Q: What is the target, and where does the binder sit?

A: It is a phosphoesterase from Phycisphaerae, possibly one domain of it. The site combines histidine-rich and acidic loops with neighbouring helices. All structures and effects described here are computed rather than measured.

Q: The target sequence is MALVGLLSDSHGEWLRTQKAISVLRNQGCDYILHMGDIETHEVLDALAGTNVSMVFGNCDFLSHLESYAISLGLDVQHPAGTIEIDGKRIAFLHGHDEKQYLRFLDDPSIDVIVHGHTHEKRDEMVNNTRCINPGALHHAPVYTVAVLDTSSDSLTFHELD

The starting binder, with 63 residues, is SKEEALELANEIKFAILEEVFKEGDEHAAKKGLEWYQDPEVRAVGSELRIIFRAIEDYIEENV

In silico complex, binder last:
């Protein structure tokens, strides 16, 4: 319950997305967040049957991908979402909408912002808000996912091949 | 610039997807299906992604 799996920027890499989900579940993640740039229905298939909450990114043809994601029972919180775990309020978005990012950053009720878009791992404090990017599953020097332990605040990155 | 080329490629991708899926949606609707229930429409989407990936990879490597 205290472990949150984070992945982003699949860009149609459905096999790598399957591996990412497997890693996160093997770590004991009961909650998983995907920050968008899905691009294909095959990536949605790789997410199906898991406890995934998700948004879409700037590369996603929304009308088709959103309807299928909903049909698969995925928790679509587009364009941006929040969850609360262990008293922490975690906002998540793709990150291409800078106005939405700044709104979360300025919201004192948000403890953590998780985003994608840049394809770069990130874990830093901006004022009183922790900003995390789990890395990407495409167009990155190393493909990564992350696990956030909400009870200890520990963040661990996991490399994929 | 590479960034401008990738943005243009994404705009072209969406323009193509809009036109192709308009026809795909009509095709599925004649059968009483949503697009994701129609294997012919799903297959078109899968093939287009291969094409778009090739364009994006070319830009990343050469622009």
């Amino acid at each position: 319950m205290a472990l949150v799996g984070l992945l982003s920027d699949s860009h149609g890499e459905w096999l790598r997305t399957q591996k990412a989900i497997s890693v996160l579940r093997n770590q004991g993640c009961d909650y998983i967040l995907h920050m968008g740039d899905i691009e294909t229905h095959e990536v949605l298939d790789a997410l199906a049957g898991t406890n995934v909450s998700m948004v879409f990114g700037n590369c996603d043809f929304l009308s088709h991908l959103e309807s299928y994601a909903i049909s698969l029972g995925l928790d679509v919180q587009h364009p941006a979402g929040t969850i609360e775990i262990d008293g922490k309020r975690i906002a998540f978005l793709h990150g291409h909408d800078e106005k939405q990012y700044l709104r979360f950053l300025d919201d004192p009720s948000i403890d953590v912002i998780v985003h994608g878009h840049t394809h770069e791992k990130r874990d830093e404090m901006v004022n009183n808000t922790r900003c995390i990017n789990p890395g990407a599953l495409h167009h990155a020097p190393v493909y990564t996912v992350a696990v956030l332990d909400t009870s200890s605040d520990s963040l661990t990155f996991h490399e994929l091949d | 610039s590479k960034e401008e080329a990738l943005e243009l490629a994404n705009e072209i991708k969406f323009a193509i997807l809009e036109e192709v899926f308009k026809e795909g949606d009509e095709h599925a609707a004649k059968k009483g299906l949503e697009w994701y229930q129609d294997p012919e429409v799903r297959a078109v989407g899968s093939e287009l992604r291969i094409i778009f990936r090739a364009i994006e990879d070319y830009i990343e490597e050469n622009v």

In the first design, the substitutions are F14M and E60W. Binder Phe14, in helix 1, rests against target Cys59, Asp60 and Phe61, and binder Glu60, in helix 2, against target His139. Is this variant predicted to bind more strongly?

A: Yes, it appears to, and it becomes the current lead. Both new side chains keep the same partners, and binder Asp57 gains a hydrogen bond to target His138. Flexible methionine may fit better, or tryptophan may cover the histidine more fully; their contributions cannot be separated.

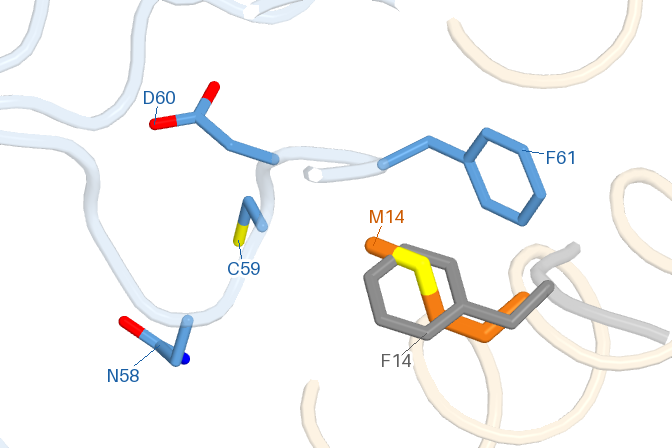
F14M beside target Asn58, Cys59, Asp60 and Phe61, with the old side chain gray, the new one orange and target residues blue. The close-ups each come from a single predicted structure, whose polar contacts are dashed; the text follows the consensus of the predictions, so the two can differ.

Q: Next come L17M and D57Y. Binder Leu17 touches target Phe61, and binder Asp57 hydrogen-bonds to target His138 and His139. True or false: this variant is predicted to bind less tightly than the current lead.

A: True, far less tightly, so the lead stands. Met17 still meets Phe61, but Tyr57 finds no stable partner. Losing the aspartate's bonds is a plausible cause, though the methionine may contribute.

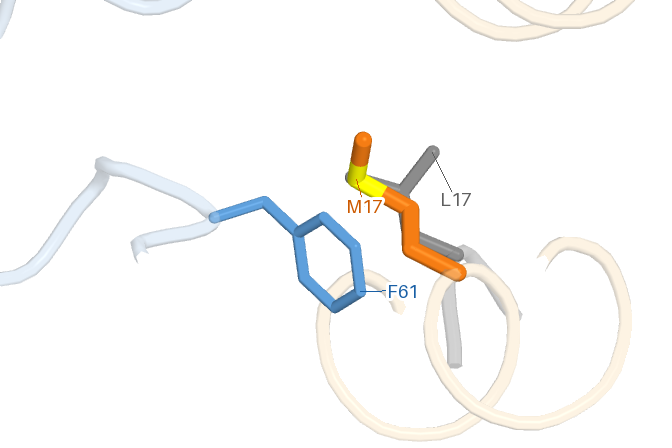
L17M beside target Phe61.

Q: Tyr36, in the binder's loop, lies against target Ser67, Tyr68 and Ser71. Does Y36A lose predicted affinity?

A: Yes, and it is dropped. Alanine reaches only Tyr68, and the salt bridge from binder Arg42 to target Asp45 disappears, among other polar contacts. A methyl group probably covers too little of this target helix.

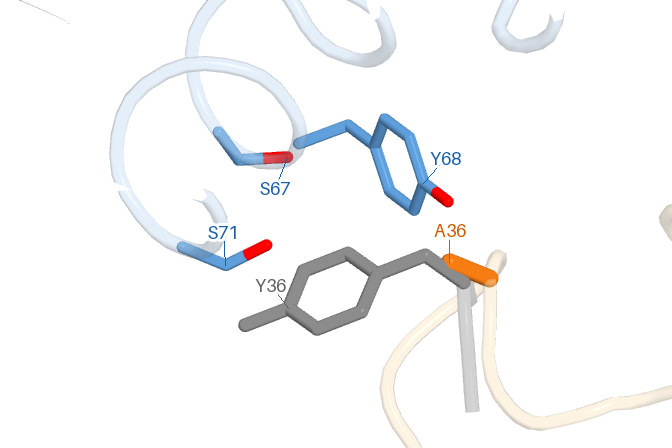
Y36A beside target Ser67, Tyr68 and Ser71.

Q: Binder Asn10 hydrogen-bonds to the backbone of target Asn58 and touches Cys59, while binder Asp57 holds the two histidines. Describe the change in predicted affinity from N10I with D57T.

A: It falls sharply, and neither is kept. Ile10 retains the Cys59 contact, but its side chain cannot hydrogen-bond, and Thr57 lets go of the histidines. Either loss could be responsible.

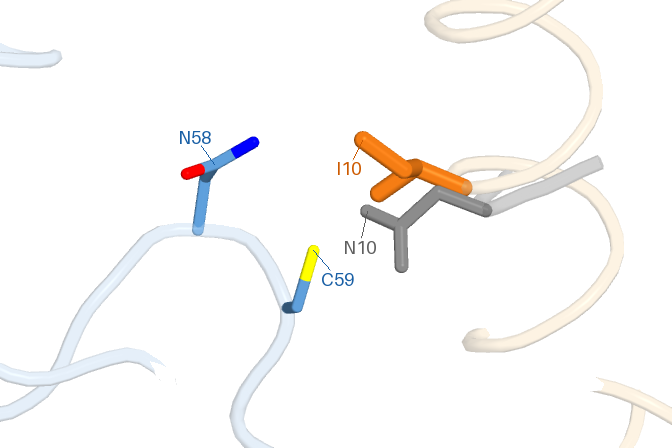
N10I beside target Asn58 and Cys59.

Q: In helix 2, binder Arg42 touches target His41 and pairs with Asp45, while binder Glu56 sits near the like-charged target Glu39. Is R42L with E56Y predicted to bind more strongly?

A: No, more weakly, so the lead is unchanged. Leu42 keeps His41 but loses the salt bridge, and Tyr56 only grazes target Cys59 and His139. Any relief of repulsion seems insufficient, even with a new bridge from binder Arg49 to target Glu42.

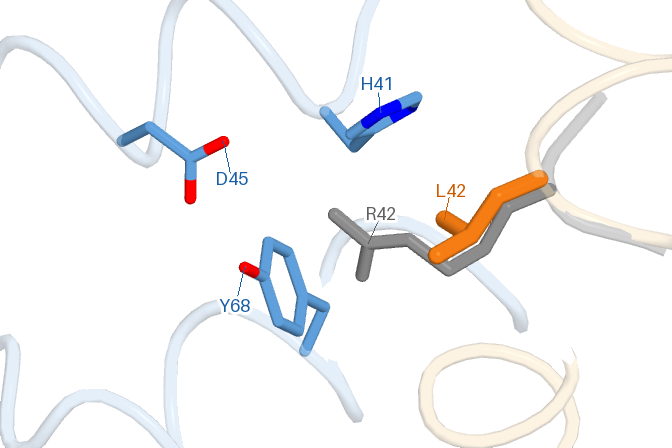
R42L beside target His41, Asp45 and Tyr68.

Q: Binder Phe21, in helix 1, contacts target Phe61 and His64. True or false: F21Y is predicted to bind less tightly.

A: False; predicted binding is roughly equal, and phenylalanine stays. Tyrosine meets the same residues, and its hydroxyl seems to add nothing.

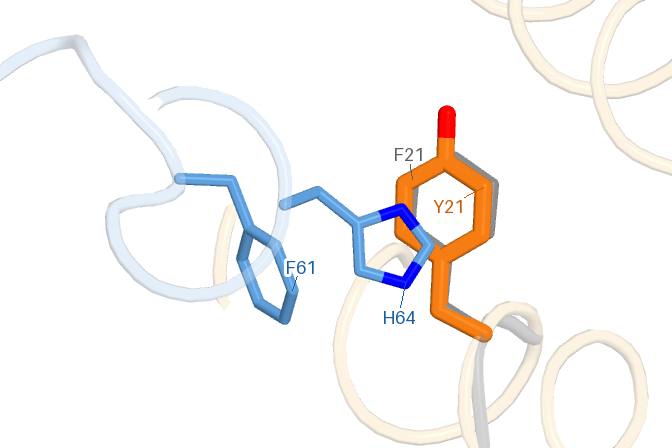
F21Y beside target Phe61 and His64.

Q: Binder Gly45, in helix 2, has no lasting contact with the target. Does G45L lose predicted affinity?

A: No, it gains affinity in the prediction and becomes the current lead. Leucine just brushes target His41, while binder Lys13 and Trp35 lose hydrogen bonds, so the contacts do not explain the gain. Leucine favors a helix more than glycine does and may steady this one.

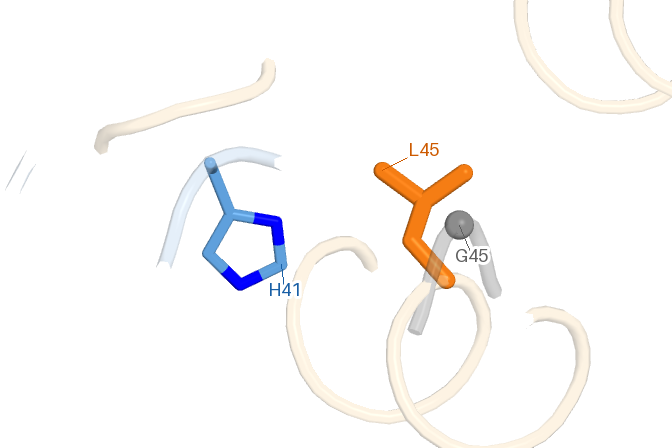
G45L beside target His41.

Q: Binder Leu6, in helix 1, makes no consistent target contact. How does predicted affinity change with L6F?

A: It holds steady, and the substitution is not adopted. Phe6 reaches target His139 and binder Trp60 now touches target Ala140, but this extra coverage seems to matter little.

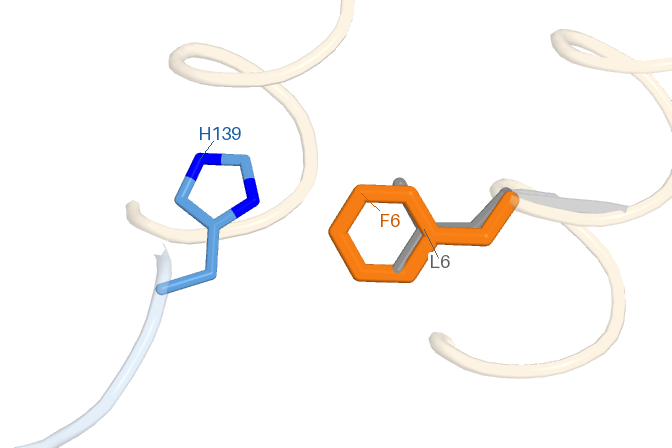
L6F beside target His139.

Q: Now L6F is combined with F21Y, replacing the binder's unengaged leucine and its ring against target Phe61 and His64. Is the pair predicted to bind more strongly?

A: No, it appears comparable, and the lead stands. Phe6 again meets target His139 and Tyr21 keeps both partners, with no sign that they reinforce each other.

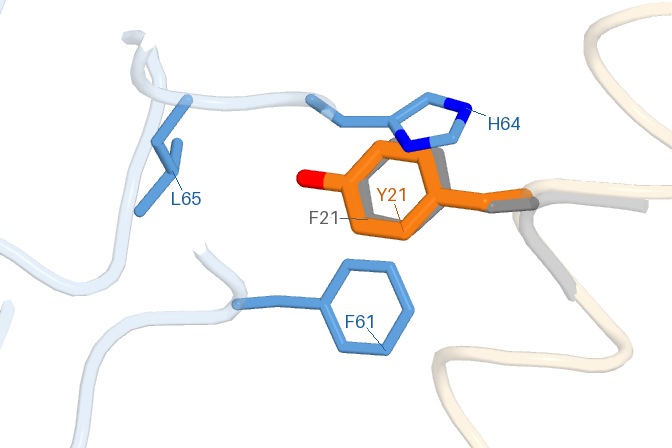
F21Y beside target Phe61, His64 and Leu65.

Q: Binder Arg53, in helix 2, forms a salt bridge with target Glu13 and leans on His138. True or false: R53Q is predicted to bind less tightly.

A: False; the prediction is about level, and arginine stays. Glutamine keeps the His138 contact without the bridge, while binder Arg49 trades its bonds to target His11 and Glu39 for one to the Gly12 backbone. The charge at binder position 53 seems dispensable.

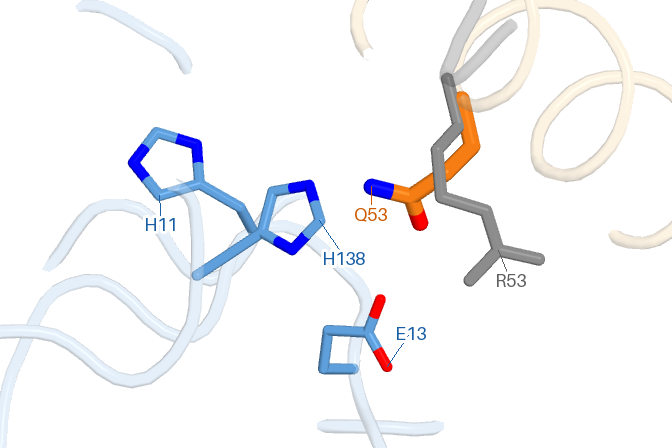
R53Q beside target His11, Glu13 and His138.

Q: Take L6F with R53Q, replacing that same binder leucine and the arginine that meets target Glu13 and His138. Is predicted affinity lost?

A: No, it is preserved, and the lead is unchanged. Phe6 touches target His139, and Gln53 contacts His138 and hydrogen-bonds to Glu13. A neutral polar side chain apparently suffices there.

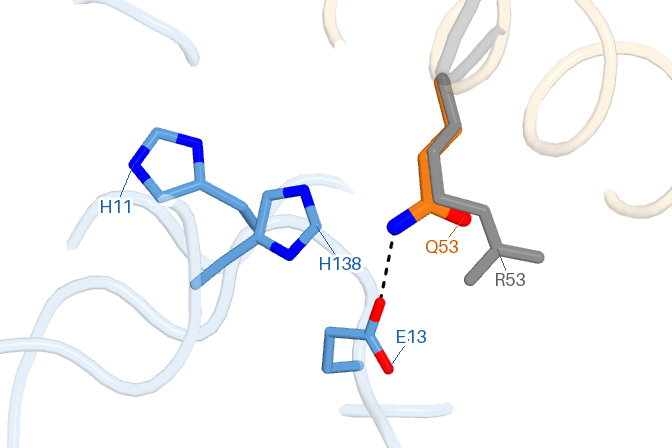
R53Q beside target His11, Glu13 and His138.

Q: Binder Leu17 sits against target Phe61, and binder Glu56 near target Glu39. Describe the change in predicted affinity from L17D with E56D.

A: It falls steeply, and both are discarded. Asp17 puts a charge against the nonpolar ring, Asp56 keeps the like-charge pairing, and binder Lys13 and Arg49 lose their salt bridges to Glu39. The cost of partly burying Asp17 is a likely factor, though it is not isolated.

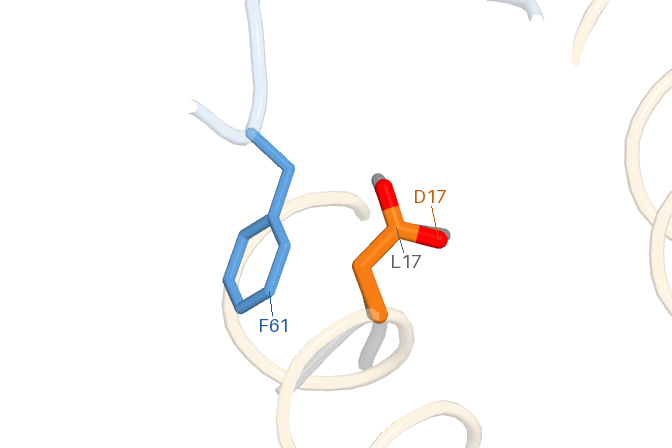
L17D beside target Phe61.

Q: In the current lead, binder Tyr36 touches target Tyr68 and Ser71. Is Y36F predicted to bind more strongly?

A: No, it appears weaker, so tyrosine stays. Phenylalanine keeps both contacts, while binder Arg49 loses its bridge to target Glu39. The hydroxyl may help, but it shows no hydrogen bond to the target, so the cause is uncertain.

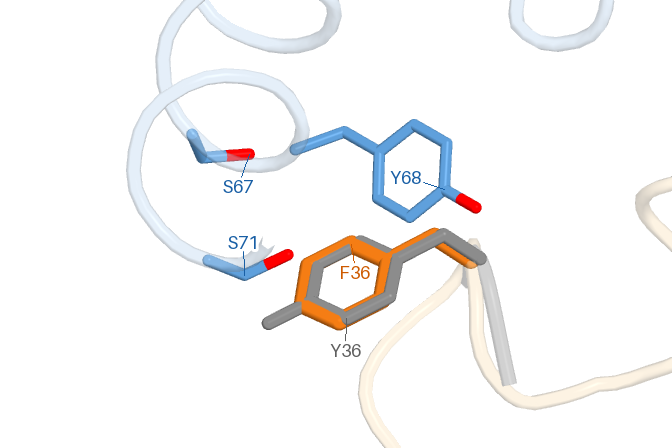
Y36F beside target Ser67, Tyr68 and Ser71.

Q: Binder Asn10 bonds to the target's Asn58 backbone and touches Cys59, and binder Lys13 pairs with target Glu39. True or false: N10W with K13Y is predicted to bind less tightly.

A: True, by a wide margin, and neither is kept. Trp10 lies against Glu39 and Cys59, Tyr13 only skims Glu39 and Thr40, and binder Met14 loses target Cys59 and Asp60. Together, the bulky rings remove two polar links and probably crowd this acidic patch.

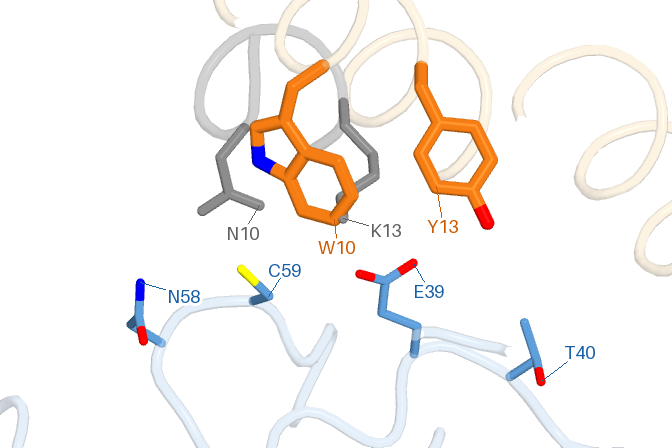
N10W and K13Y beside target Glu39, Thr40, Asn58 and Cys59.

Q: Binder Phe21 meets target Phe61 and His64, whereas binder Glu26, also in helix 1, has no regular partner. Does F21Y with E26K lose predicted affinity?

A: No, it is preserved, and the lead stands. Tyr21 keeps both contacts and Lys26 makes none, which may be why reversing the charge matters little.

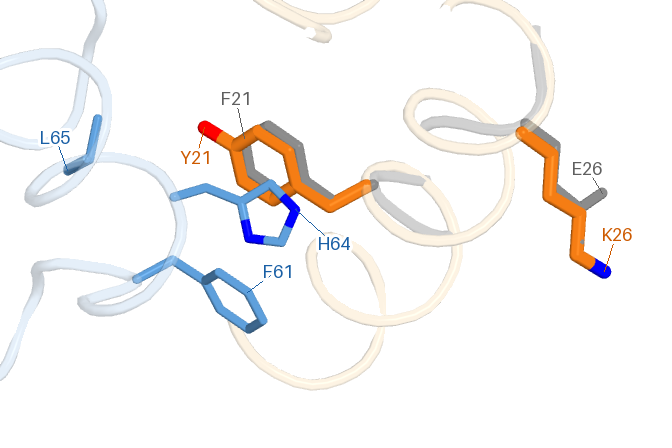
F21Y and E26K, with target Phe61, His64 and Leu65.

Q: Binder Tyr36 rests on target Tyr68 and Ser71. What happens to predicted affinity with Y36W?

A: It holds steady, and tyrosine is retained. Tryptophan keeps both contacts and adds target Ser67. Binder Arg49 again loses its bridge to target Glu39, so that loss alone is unlikely to explain Y36F. The position may prefer a large ring bearing a polar group.

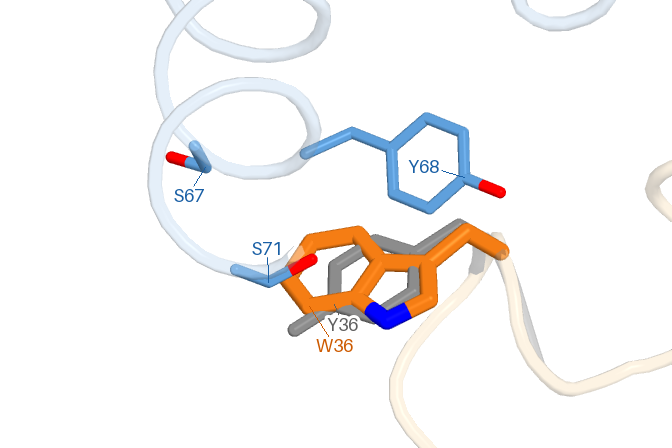
Y36W beside target Ser67, Tyr68 and Ser71.

Q: Binder Glu18, in helix 1, lies against target Phe61. Is E18I predicted to bind more strongly?

A: No, it appears comparable and is not adopted. Isoleucine keeps that contact, and binder Lys13 regains a hydrogen bond to the target's Cys59 backbone. Glutamate's carbon chain may already supply enough packing.

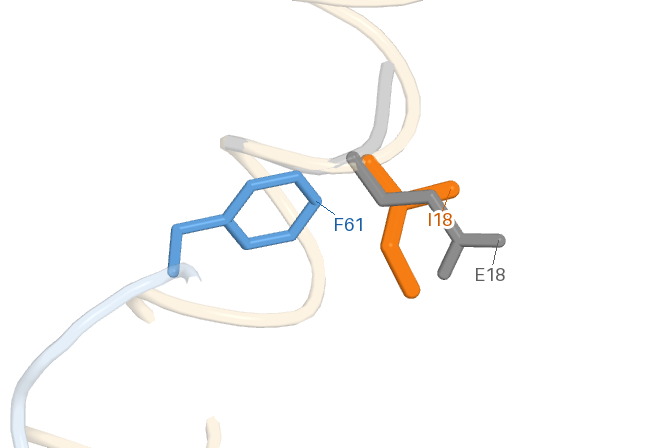
E18I beside target Phe61.

Q: Which design is best overall?

A: The one carrying F14M, E60W and G45L. It is predicted to bind far better than the start, with a confidently modelled interface. Its sequence is SKEEALELANEIKMAILEEVFKEGDEHAAKKGLEWYQDPEVRAVLSELRIIFRAIEDYIWENV

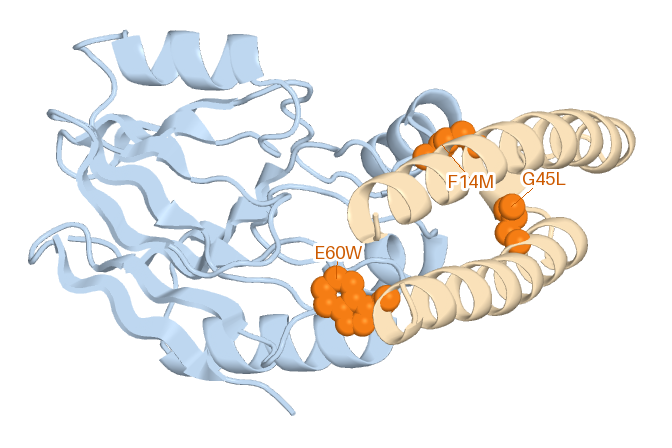
The final complex, with the target pale blue, the binder pale orange and side chains that differ from the start as orange spheres.

Q: What does this target want from a binder?

A: The predictions favor nonpolar cover for target Phe61 from binder Met14, Leu17 and an aromatic residue at 21. In the binder's loop, they favor tyrosine or tryptophan at 36, alongside Trp35, against target Tyr68. In helix 2, they favor leucine over glycine at 45, and Trp60 against target His139, though its benefit is shared with Met14.

They also favor keeping the binder's polar links: Asn10 to the target's Asn58 backbone, Lys13 to Glu39, Arg42 to Asp45, and Asp57 to His138 and His139. That evidence comes from paired substitutions, so individual importance is uncertain. Binder positions 6, 18, 26 and 53 tolerate the changes tried. The predictions argue against alanine or phenylalanine at 36 and, more tentatively, against a charge at 17 or bulky rings at 10 and 13 together.